# Side-chain swaps in a minibinder against dihydrofolate reductase

The target is dihydrofolate reductase from Succinivibrionaceae, an enzyme that reduces dihydrofolate to tetrahydrofolate. The binder is a helical miniprotein of 63 residues. All structures and binding outcomes described here come from computational prediction, and none has been measured.

Target sequence: MAQLELIVCMDRNRVIGFKGHMPWYFKTDLQRFKAVTYCHPILMGRRTFESVGKALPGRRNIVVSSKKIDAPDIEVVHSLDEAVALVDDRETLIVIGGQRLYESVLPRAVELNLKKLHVTRILNQAFEGDTYFPHFSALPFKRVACEQHHDLENDFDYTFETWALI

Starting binder sequence: MIDIDSKDMTYEGAVKVFEEYKGEFAKKVVEKLKEMIKEAKNNKKKLKSLKNYLRYLLYLLID

Predicted complex (target, then binder):
Amino acid sequence: MAQLELIVCMDRNRVIGFKGHMPWYFKTDLQRFKAVTYCHPILMGRRTFESVGKALPGRRNIVVSSKKIDAPDIEVVHSLDEAVALVDDRETLIVIGGQRLYESVLPRAVELNLKKLHVTRILNQAFEGDTYFPHFSALPFKRVACEQHHDLENDFDYTFETWALI
Amino acid sequence: MIDIDSKDMTYEGAVKVFEEYKGEFAKKVVEKLKEMIKEAKNNKKKLKSLKNYLRYLLYLLID
């Protein structure tokens, strides 16, 4: 079974999106996103793919959708289980969002071999949002790394955190 | 790289770069950007949202 990892950036209230895109532009986090995901298969929901409109370069793009998607360079699956079956056991599949996909994956972390969460938290600002990262404190993860930083462009106090499956 | 803050580039010009992408969702992104441009006229908050989304798309898809 392939390993799963998950990546997310959220504000102090767990906002991850508003009206189909992130409410911020956070270049340092996008650099981290690229570094974590590049050369790995990535898994996203239909709405997340809709927000970008095109496959992300340098990565195998897998999209969960009950409907067909007319787009080049993606693979469409109809369920999380189908996505996992599509990926070679030696690979790491990285879940990149959105809210519905996170909600589907996280409760099944042990079953699905979700080994690692890459979490960016914006600590000092709150944004208007309509999509959220679910609460995960009751799930069997332990924080194994936490780097605290400040982003001058946005005036963000933020952390890069790694949470490992216990 | 497209600099959306340049006086030689308009937001409509930046959207034109994305119009070359294929597929129904690429068209939806273009339509959303055009609507955001219309809404951002004389509205600094909506202009900020437009700039954030354009920079995000440029970083993910081109940079």

The site includes a target loop from Lys19 to Tyr25, a helical face bearing Leu30, Gln31 and Phe33, and a helix and loop from Phe49 to Leu56, with Asp70 and Glu153 at the margins. The starting binder meets it mainly through helices 2 and 3. Each candidate adds a set of swaps to the best design so far and is compared with that design.

## Helix 2 and the exposed face of helix 3

Candidate 1 combines F25H and M36I and is predicted to be strongly deleterious. In helix 2, the binder's Phe25 lies against target Arg46, Phe49, Glu50 and Ile69, while its Met36 only grazes target His21. Histidine brings a polar ring to a partly nonpolar patch, and isoleucine is less suited to a helix than methionine. The variant has no reliable placement on the target, so neither effect can be confirmed.

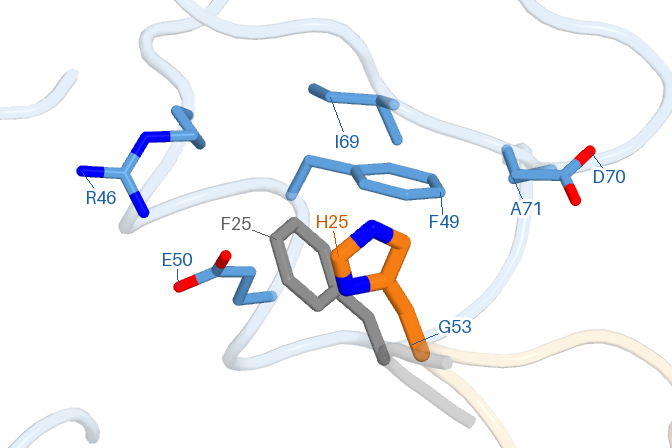
F25H near target Arg46, Phe49, Glu50 and Ile69, with the old side chain in gray, the new one in orange and target residues in blue. Throughout, dashed lines are the polar contacts of just the one model drawn; the text counts only contacts that most of the models share.

Candidate 2, with N52W and D63E, scores far below the starting design. Binder Asn52, in helix 3, sits against target Trp24 and Tyr25, and the terminal Asp63 shares a backbone hydrogen bond with target Lys34. Glutamate keeps the charge, whereas tryptophan adds considerable bulk and may not fit. The binding mode becomes too uncertain to tell.

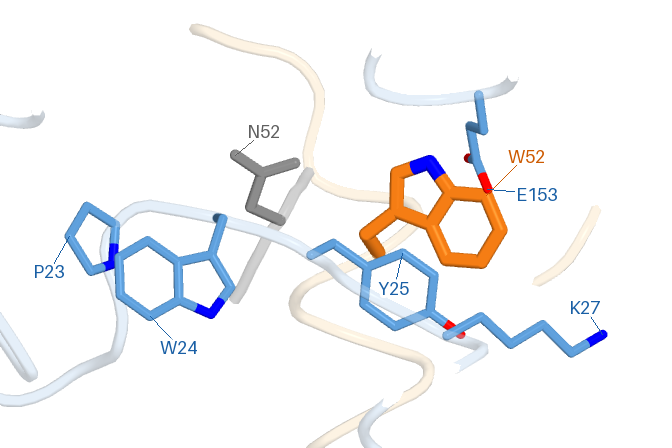
N52W, overlaid on the earlier pose, beside target Pro23, Trp24 and Tyr25.

The swaps F25M, N52H, Y56H and Y59M make candidate 3, which is predicted to diminish binding sharply. Besides altering positions 25 and 52, it replaces two helix 3 tyrosines: Tyr56, which contacts target Met22 and Leu30, and Tyr59, which contacts target Lys27, Leu30 and Gln31. Losing both large rings around Leu30 could weaken nonpolar packing, although no trustworthy complex emerges to show it.

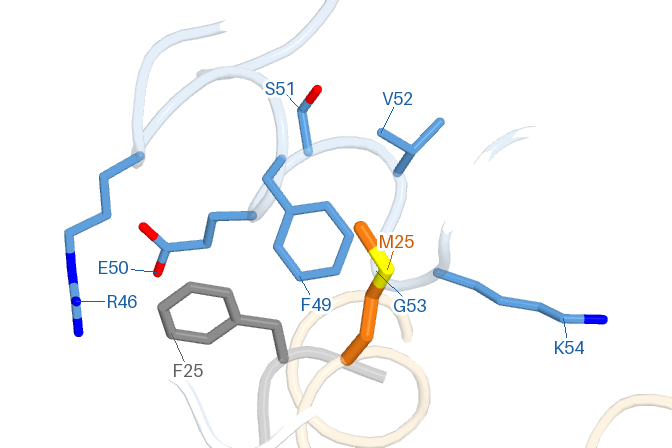
F25M, overlaid on the earlier pose, near target Arg46, Phe49 and Glu50.

Candidate 4 carries K22I, N52K, Y59L and D63N, and it underperforms badly in silico. The binder's loop residue Lys22 makes only glancing contact with target Gly53 and Pro72. The other swaps put a long cation beside target Trp24, remove the ring next to Leu30 and neutralize a side chain near Lys34. Any of these might explain why the variant cannot be placed with confidence.

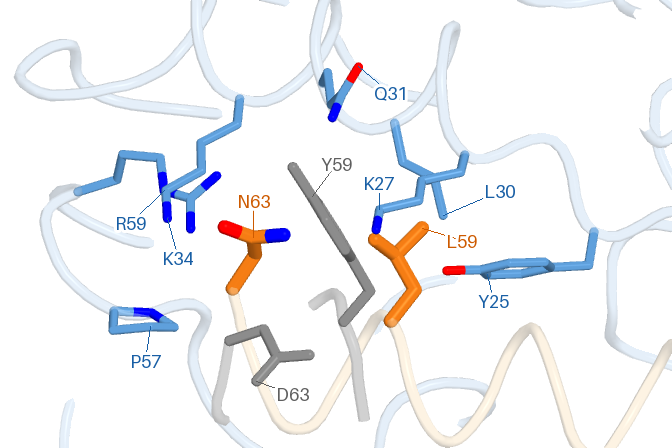
Y59L and D63N, overlaid on the earlier pose, near target Leu30, Gln31 and Lys34.

N52R, Y59F and D63E together, in candidate 5, are predicted to be highly deleterious. The last two are conservative, removing a hydroxyl and lengthening an acid. Arginine in place of the compact Asn52, against target Trp24 and Tyr25, is the larger chemical change and a reasonable suspect, but the pose is unresolved.

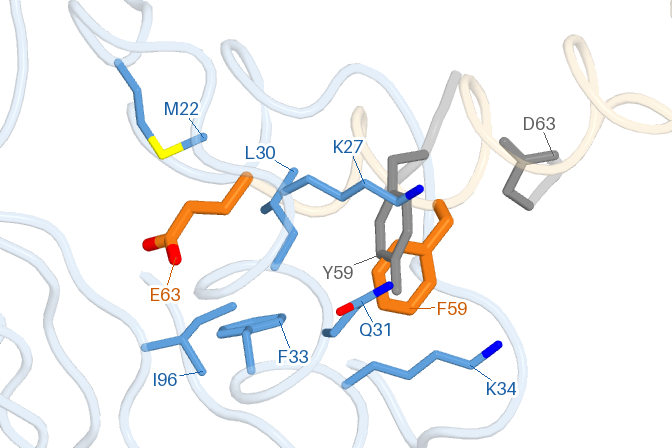
Y59F and D63E with target Lys27, Leu30, Gln31 and Lys34.

## Charged and polar contacts around the rim

Candidate 6 pairs K28D with R55I and scores below the starting design. The binder's Lys28 forms a salt bridge with target Glu50, and its Arg55 forms another with target Glu153. Asp28 has no persistent target contact, and Ile55 keeps the packing against target Tyr25 without the charge pair.

Binder Asp63 gains a salt bridge to target Lys34, but Tyr21 loses target Lys54, and Phe25 loses target Arg46 and Phe49. Poorer charge matching with the target's glutamates is a likely contributor to the decline.

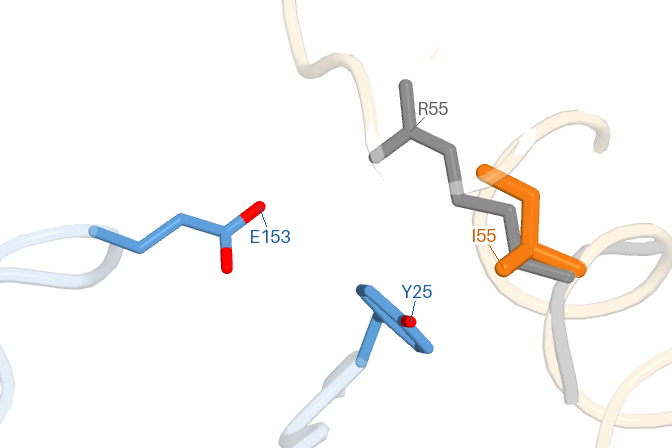
R55I beside target Tyr25 and Glu153.

Candidate 7 introduces E24A, K28Y, K32F and L60E and is predicted to diminish binding severely. Binder Glu24 bonds to target Asp70 backbone to backbone, which alanine could in principle also do. The lysine swaps remove the groups that reach target Glu50 and the Lys19 backbone. L60E puts a charge where leucine meets target Phe33 and Leu56, probably at a high cost in lost hydration. No dependable pose remains.

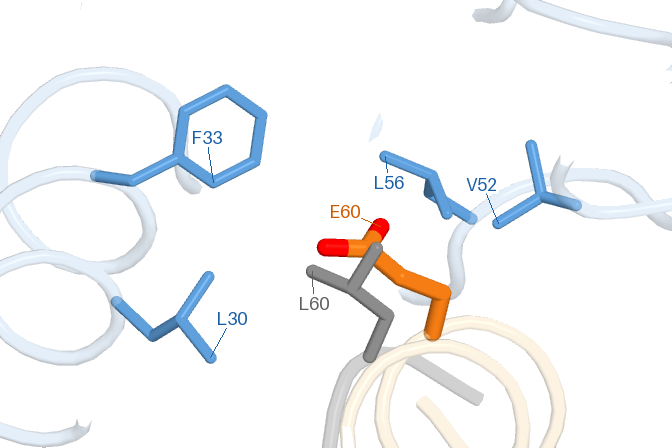
L60E, overlaid on the earlier pose, among target Leu30, Phe33, Val52 and Leu56.

With F25W, V29Y and N52Y, candidate 8 falls far below the starting design in silico. Each swap enlarges a side chain facing the target, including binder Val29, which skims the target stretch from Glu50 to Gly53. Crowding is a plausible reason why the prediction does not settle on a binding mode.

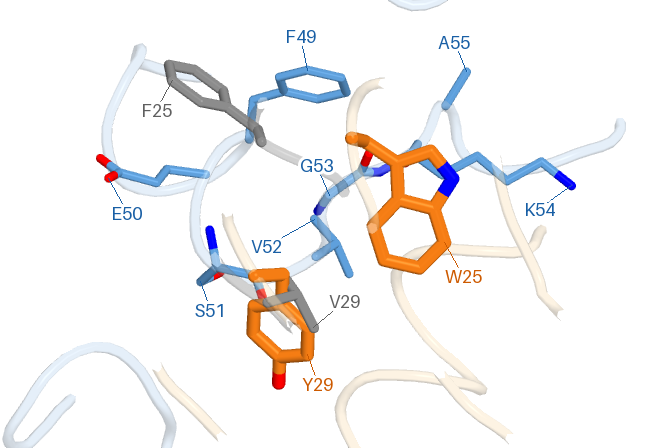
F25W and V29Y, overlaid on the earlier pose, along target Phe49 to Lys54.

Candidate 9 (E24H, F25E, K28Y and Y53N) is predicted to be strongly deleterious. It places an acid near target Glu50 while removing the lysine that pairs with that residue. It also shortens binder Tyr53, which rests on target His21 and donates a hydrogen bond to the Ser51 backbone. Asparagine is unlikely to span both, though the complex is too uncertain to check.

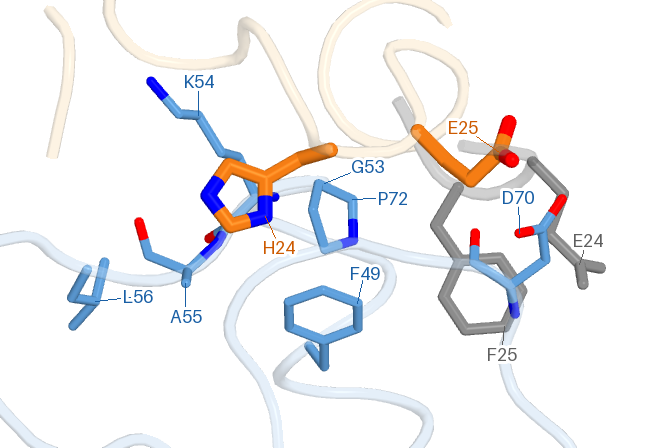
F25E and E24H, overlaid on the earlier pose, near target Phe49, Gly53 and Asp70.

## The target's Lys19 to Tyr25 loop and Gly53

Candidate 10 combines K32N with N52G and underperforms by a wide margin in silico. Asn32 loses the hydrogen bond that lysine makes to the target's Lys19 backbone. Gly52 gives up contact with target Trp24 and only brushes Tyr25. Binder Leu61 gains target Leu56, while Asp63 loses its backbone bond to target Lys34. Both shortened side chains seem to loosen the hold on the loop, and glycine may also destabilize helix 3.

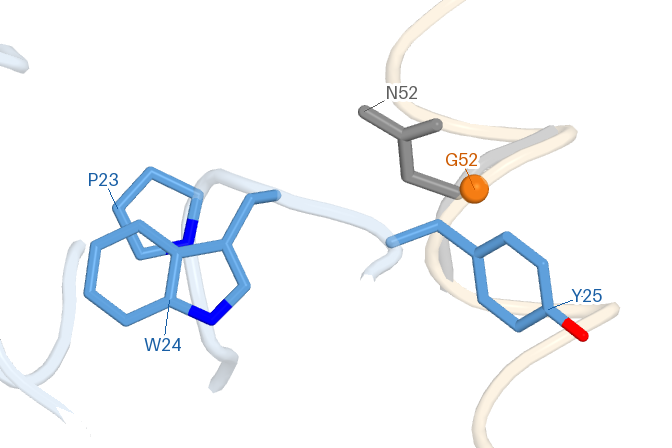
N52G next to target Pro23, Trp24 and Tyr25.

A26L and K32H, in candidate 11, are predicted to diminish binding. Binder Ala26 forms a hydrogen bond between backbones with target Gly53, which leucine replaces with simple packing, perhaps because its bulk holds the chains apart. His32 stays loosely near target Lys19 and His21 without the lysine's hydrogen bond.

The binder gains an Asp5 salt bridge to target Lys27 and a Tyr56 contact with target Val52. However, Tyr21 loses target Lys54, and Phe25 loses target Arg46 and Phe49.

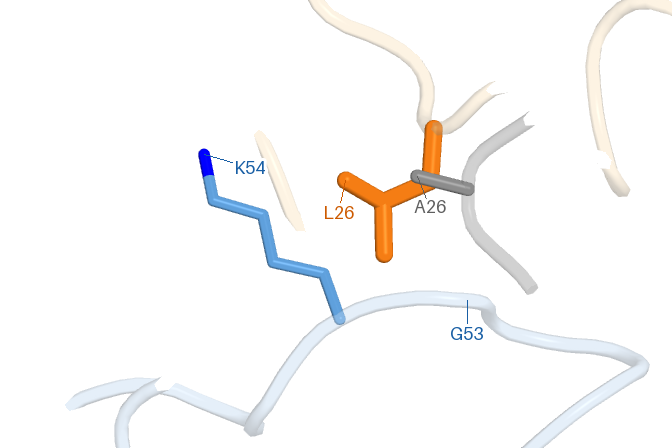
A26L beside target Gly53 and Lys54.

Candidate 12 makes the swaps A26V, K28H, K32L and M36W and scores far below the starting design. All lie along helix 2. They add branching next to target Gly53, remove the lysines serving Glu50 and Lys19, and put a large ring near His21. With no credible placement for the variant, their individual effects are unknown.

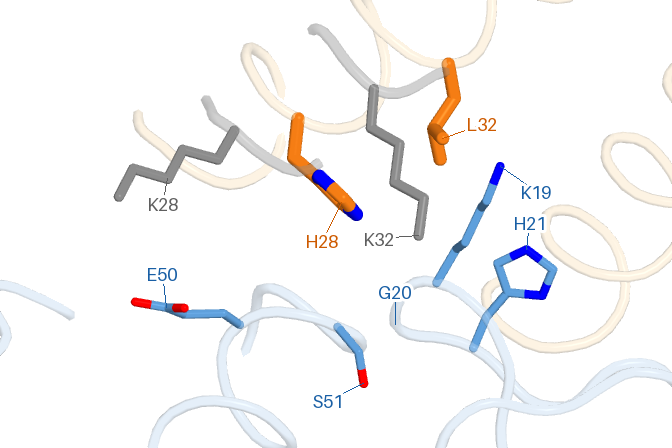
K28H and K32L near target Lys19, His21, Glu50 and Ser51.

G23A and Y53Q form candidate 13, predicted to be highly deleterious. Binder Gly23 lies in the loop before helix 2, just within reach of target Asp70, and alanine adds only a methyl group. Glutamine at 53 can donate a hydrogen bond but lacks tyrosine's ring and reach between target His21 and Ser51. That loss may matter more, although the pose is again uncertain.

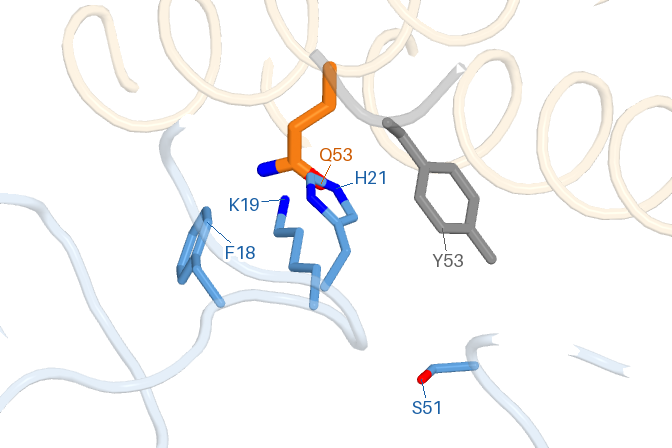
Y53Q, overlaid on the earlier pose, near target Lys19, His21 and Ser51.

Candidate 14, carrying E24K, R55N and Y56W, underperforms heavily in silico. Lysine at 24 might complement target Asp70, but Asn55 cannot form a salt bridge with Glu153, and Trp56 may be too broad for the space by Met22 and Leu30. No reliable complex is obtained, and the starting design remains the best design so far.

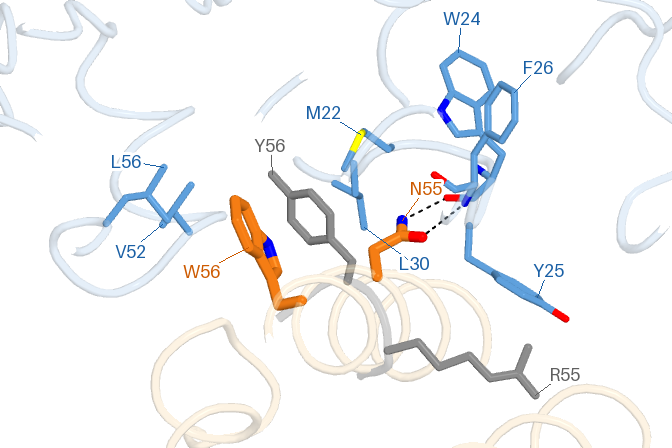
Y56W and R55N with target Met22, Trp24, Tyr25 and Leu30.

## Helix 1, its adjoining loop and the helix 3 aromatics

Candidate 15 combines K7P, Y21D and F25A and is predicted to boost binding. Binder position 7 has no lasting target contact before or after. In helix 1, position 21 trades tyrosine's contact with target Lys54 for aspartate's contact with Pro72. Ala25 keeps target Phe49 and adds Gly53, giving up Arg46, Glu50 and Ile69.

Binder Val17 now shares a backbone hydrogen bond with target Lys54, and Phe18 meets target Val52 and Gly53. Removing two large rings may let helix 1 settle closer, though no swap can be credited alone. All three carry forward.

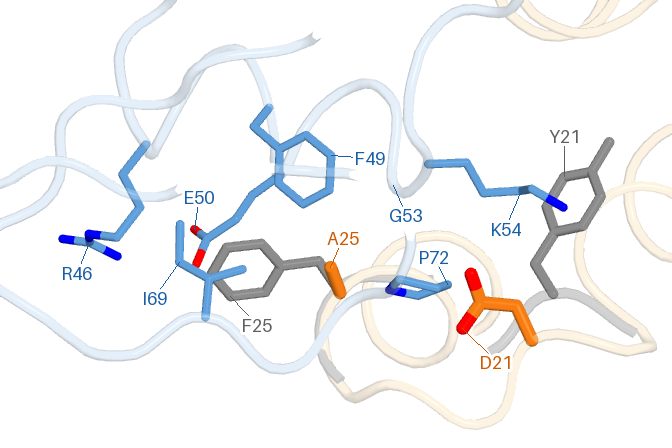
F25A and Y21D with target Phe49, Gly53, Lys54 and Pro72.

Candidate 16 adds F18L and I62Q and outperforms candidate 15 in silico. Where the binder's Phe18 lay against target Val52, Gly53 and Lys54, leucine touches Val52 and Lys54 only lightly. Near the binder's C terminus, Gln62 grazes target Lys34 and Pro57, whereas isoleucine had no consistent partner. These light contacts do not explain the gain, but a new salt bridge from binder Glu20 to target Lys54 may. This becomes the best design so far.

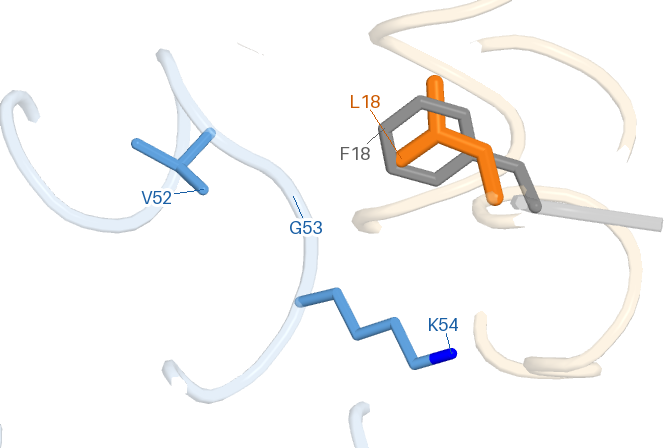
F18L alongside target Val52, Gly53 and Lys54.

G23R, E24Y, V29L and K32T, in candidate 17, are predicted to diminish binding greatly. Binder Glu24 now sits close to target Asp70, so tyrosine would remove a pairing of like charges. However, the set also adds bulk by target Asp70 and the Glu50 to Gly53 stretch, and threonine is probably too short to reach the Lys19 backbone. The variant has no convincing pose and is not kept.

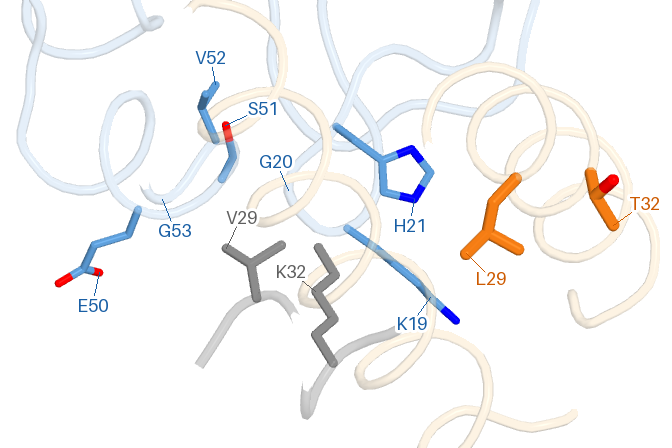
V29L and K32T, overlaid on the earlier pose, near target Lys19, His21, Glu50 and Gly53.

Candidate 18 brings V17I, G23S, V30I and Y59F and is predicted to be beneficial relative to candidate 16. Binder Ile17 still lies against target Lys54, though without valine's backbone hydrogen bond. Ser23 makes fuller contact with target Asp70 than glycine did, and position 30 remains out of regular contact. Phe59 retains target Leu30 and Gln31, suggesting that the tyrosine hydroxyl is dispensable and making Y59F a less likely cause of candidate 5's result.

Binder Asp21 gains a salt bridge to target Lys54, while Glu24 loses its backbone-to-backbone bond with target Asp70. The added charge pair and closer loop contact may account for the improvement. All four swaps are kept.

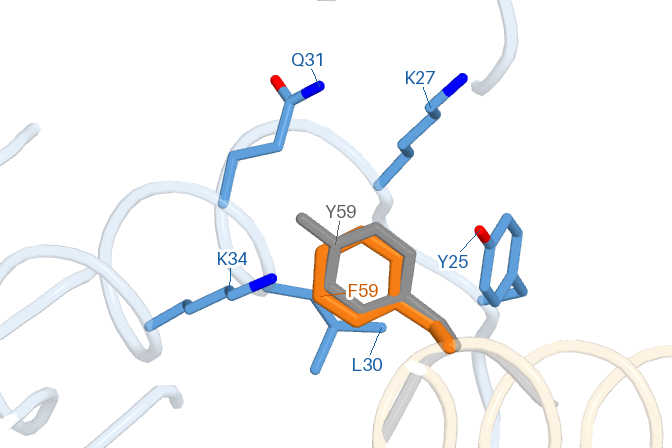
Y59F near target Lys27, Leu30 and Gln31.

Candidate 19, with D21A and Y56F, is predicted to be neutral. Binder Ala21 keeps contact with target Lys54 and Pro72 but loses the salt bridge. Phe56 keeps target Met22 and Leu30 and adds Val52. Elsewhere, binder Ile17 gains a backbone hydrogen bond with target Lys54, and Ser23 reaches target Ala71. The gains may offset the lost charge pair, or neither swap may matter much. The swaps are not carried forward.

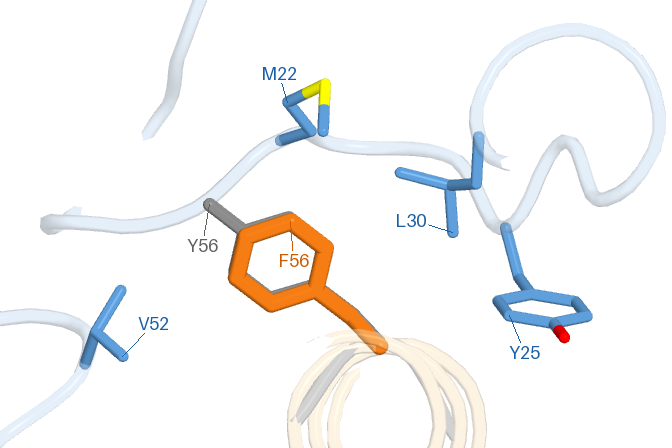
Y56F with target Met22, Leu30 and Val52.

## The resulting interface

Candidate 18 is the best design overall. It scores far above the starting design, and its interface is predicted with confidence. It carries K7P, V17I, F18L, Y21D, G23S, F25A, V30I, Y59F and I62Q.

Final binder sequence: MIDIDSPDMTYEGAVKILEEDKSEAAKKVIEKLKEMIKEAKNNKKKLKSLKNYLRYLLFLLQD

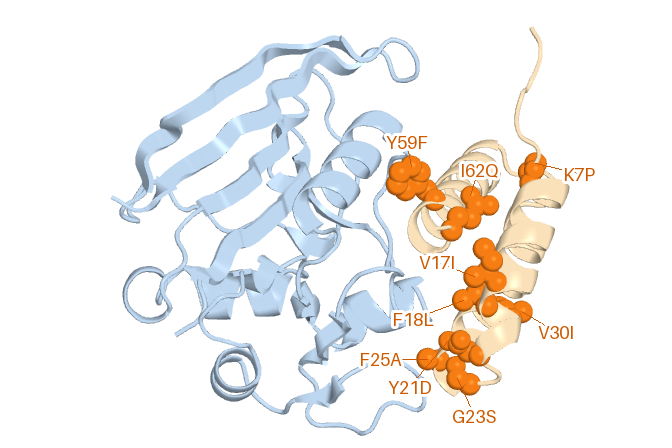
The final complex, with the target in pale blue, the binder in pale orange and side chains that differ from the start as orange spheres.

Because every candidate changes several residues, preferences at single positions are inferences. The predictions favor a nonpolar face on binder helix 3. Tyr56 and Phe59 cover target Leu30, Leu57 and Leu61 meet target Val52, and Leu60 meets target Phe33 and Leu56. Either tyrosine or phenylalanine appears acceptable at 56 and 59, whereas a charge at 60 is best avoided.

Along the target's Lys19 to Tyr25 loop, the predictions favor keeping the binder's Lys32 for its bond to the backbone, Tyr53 for its ring and hydroxyl, a compact Asn52, and Arg55 for its reach to target Glu153. Every candidate altering one of these underperforms in silico. So does every candidate altering Lys28, although its salt bridge is absent from the final model.

Near target Gly53 and Lys54, the predictions favor alanines at binder positions 25 and 26, serine at 23, and aliphatic side chains at 17 and 18. Acids at 20 and 21 pair with Lys54, though the one at 21 appears replaceable. The changes to avoid are added bulk at 26, 29 or 52, shortening Lys32, and removing the ring at 53 or the positive charge at 55.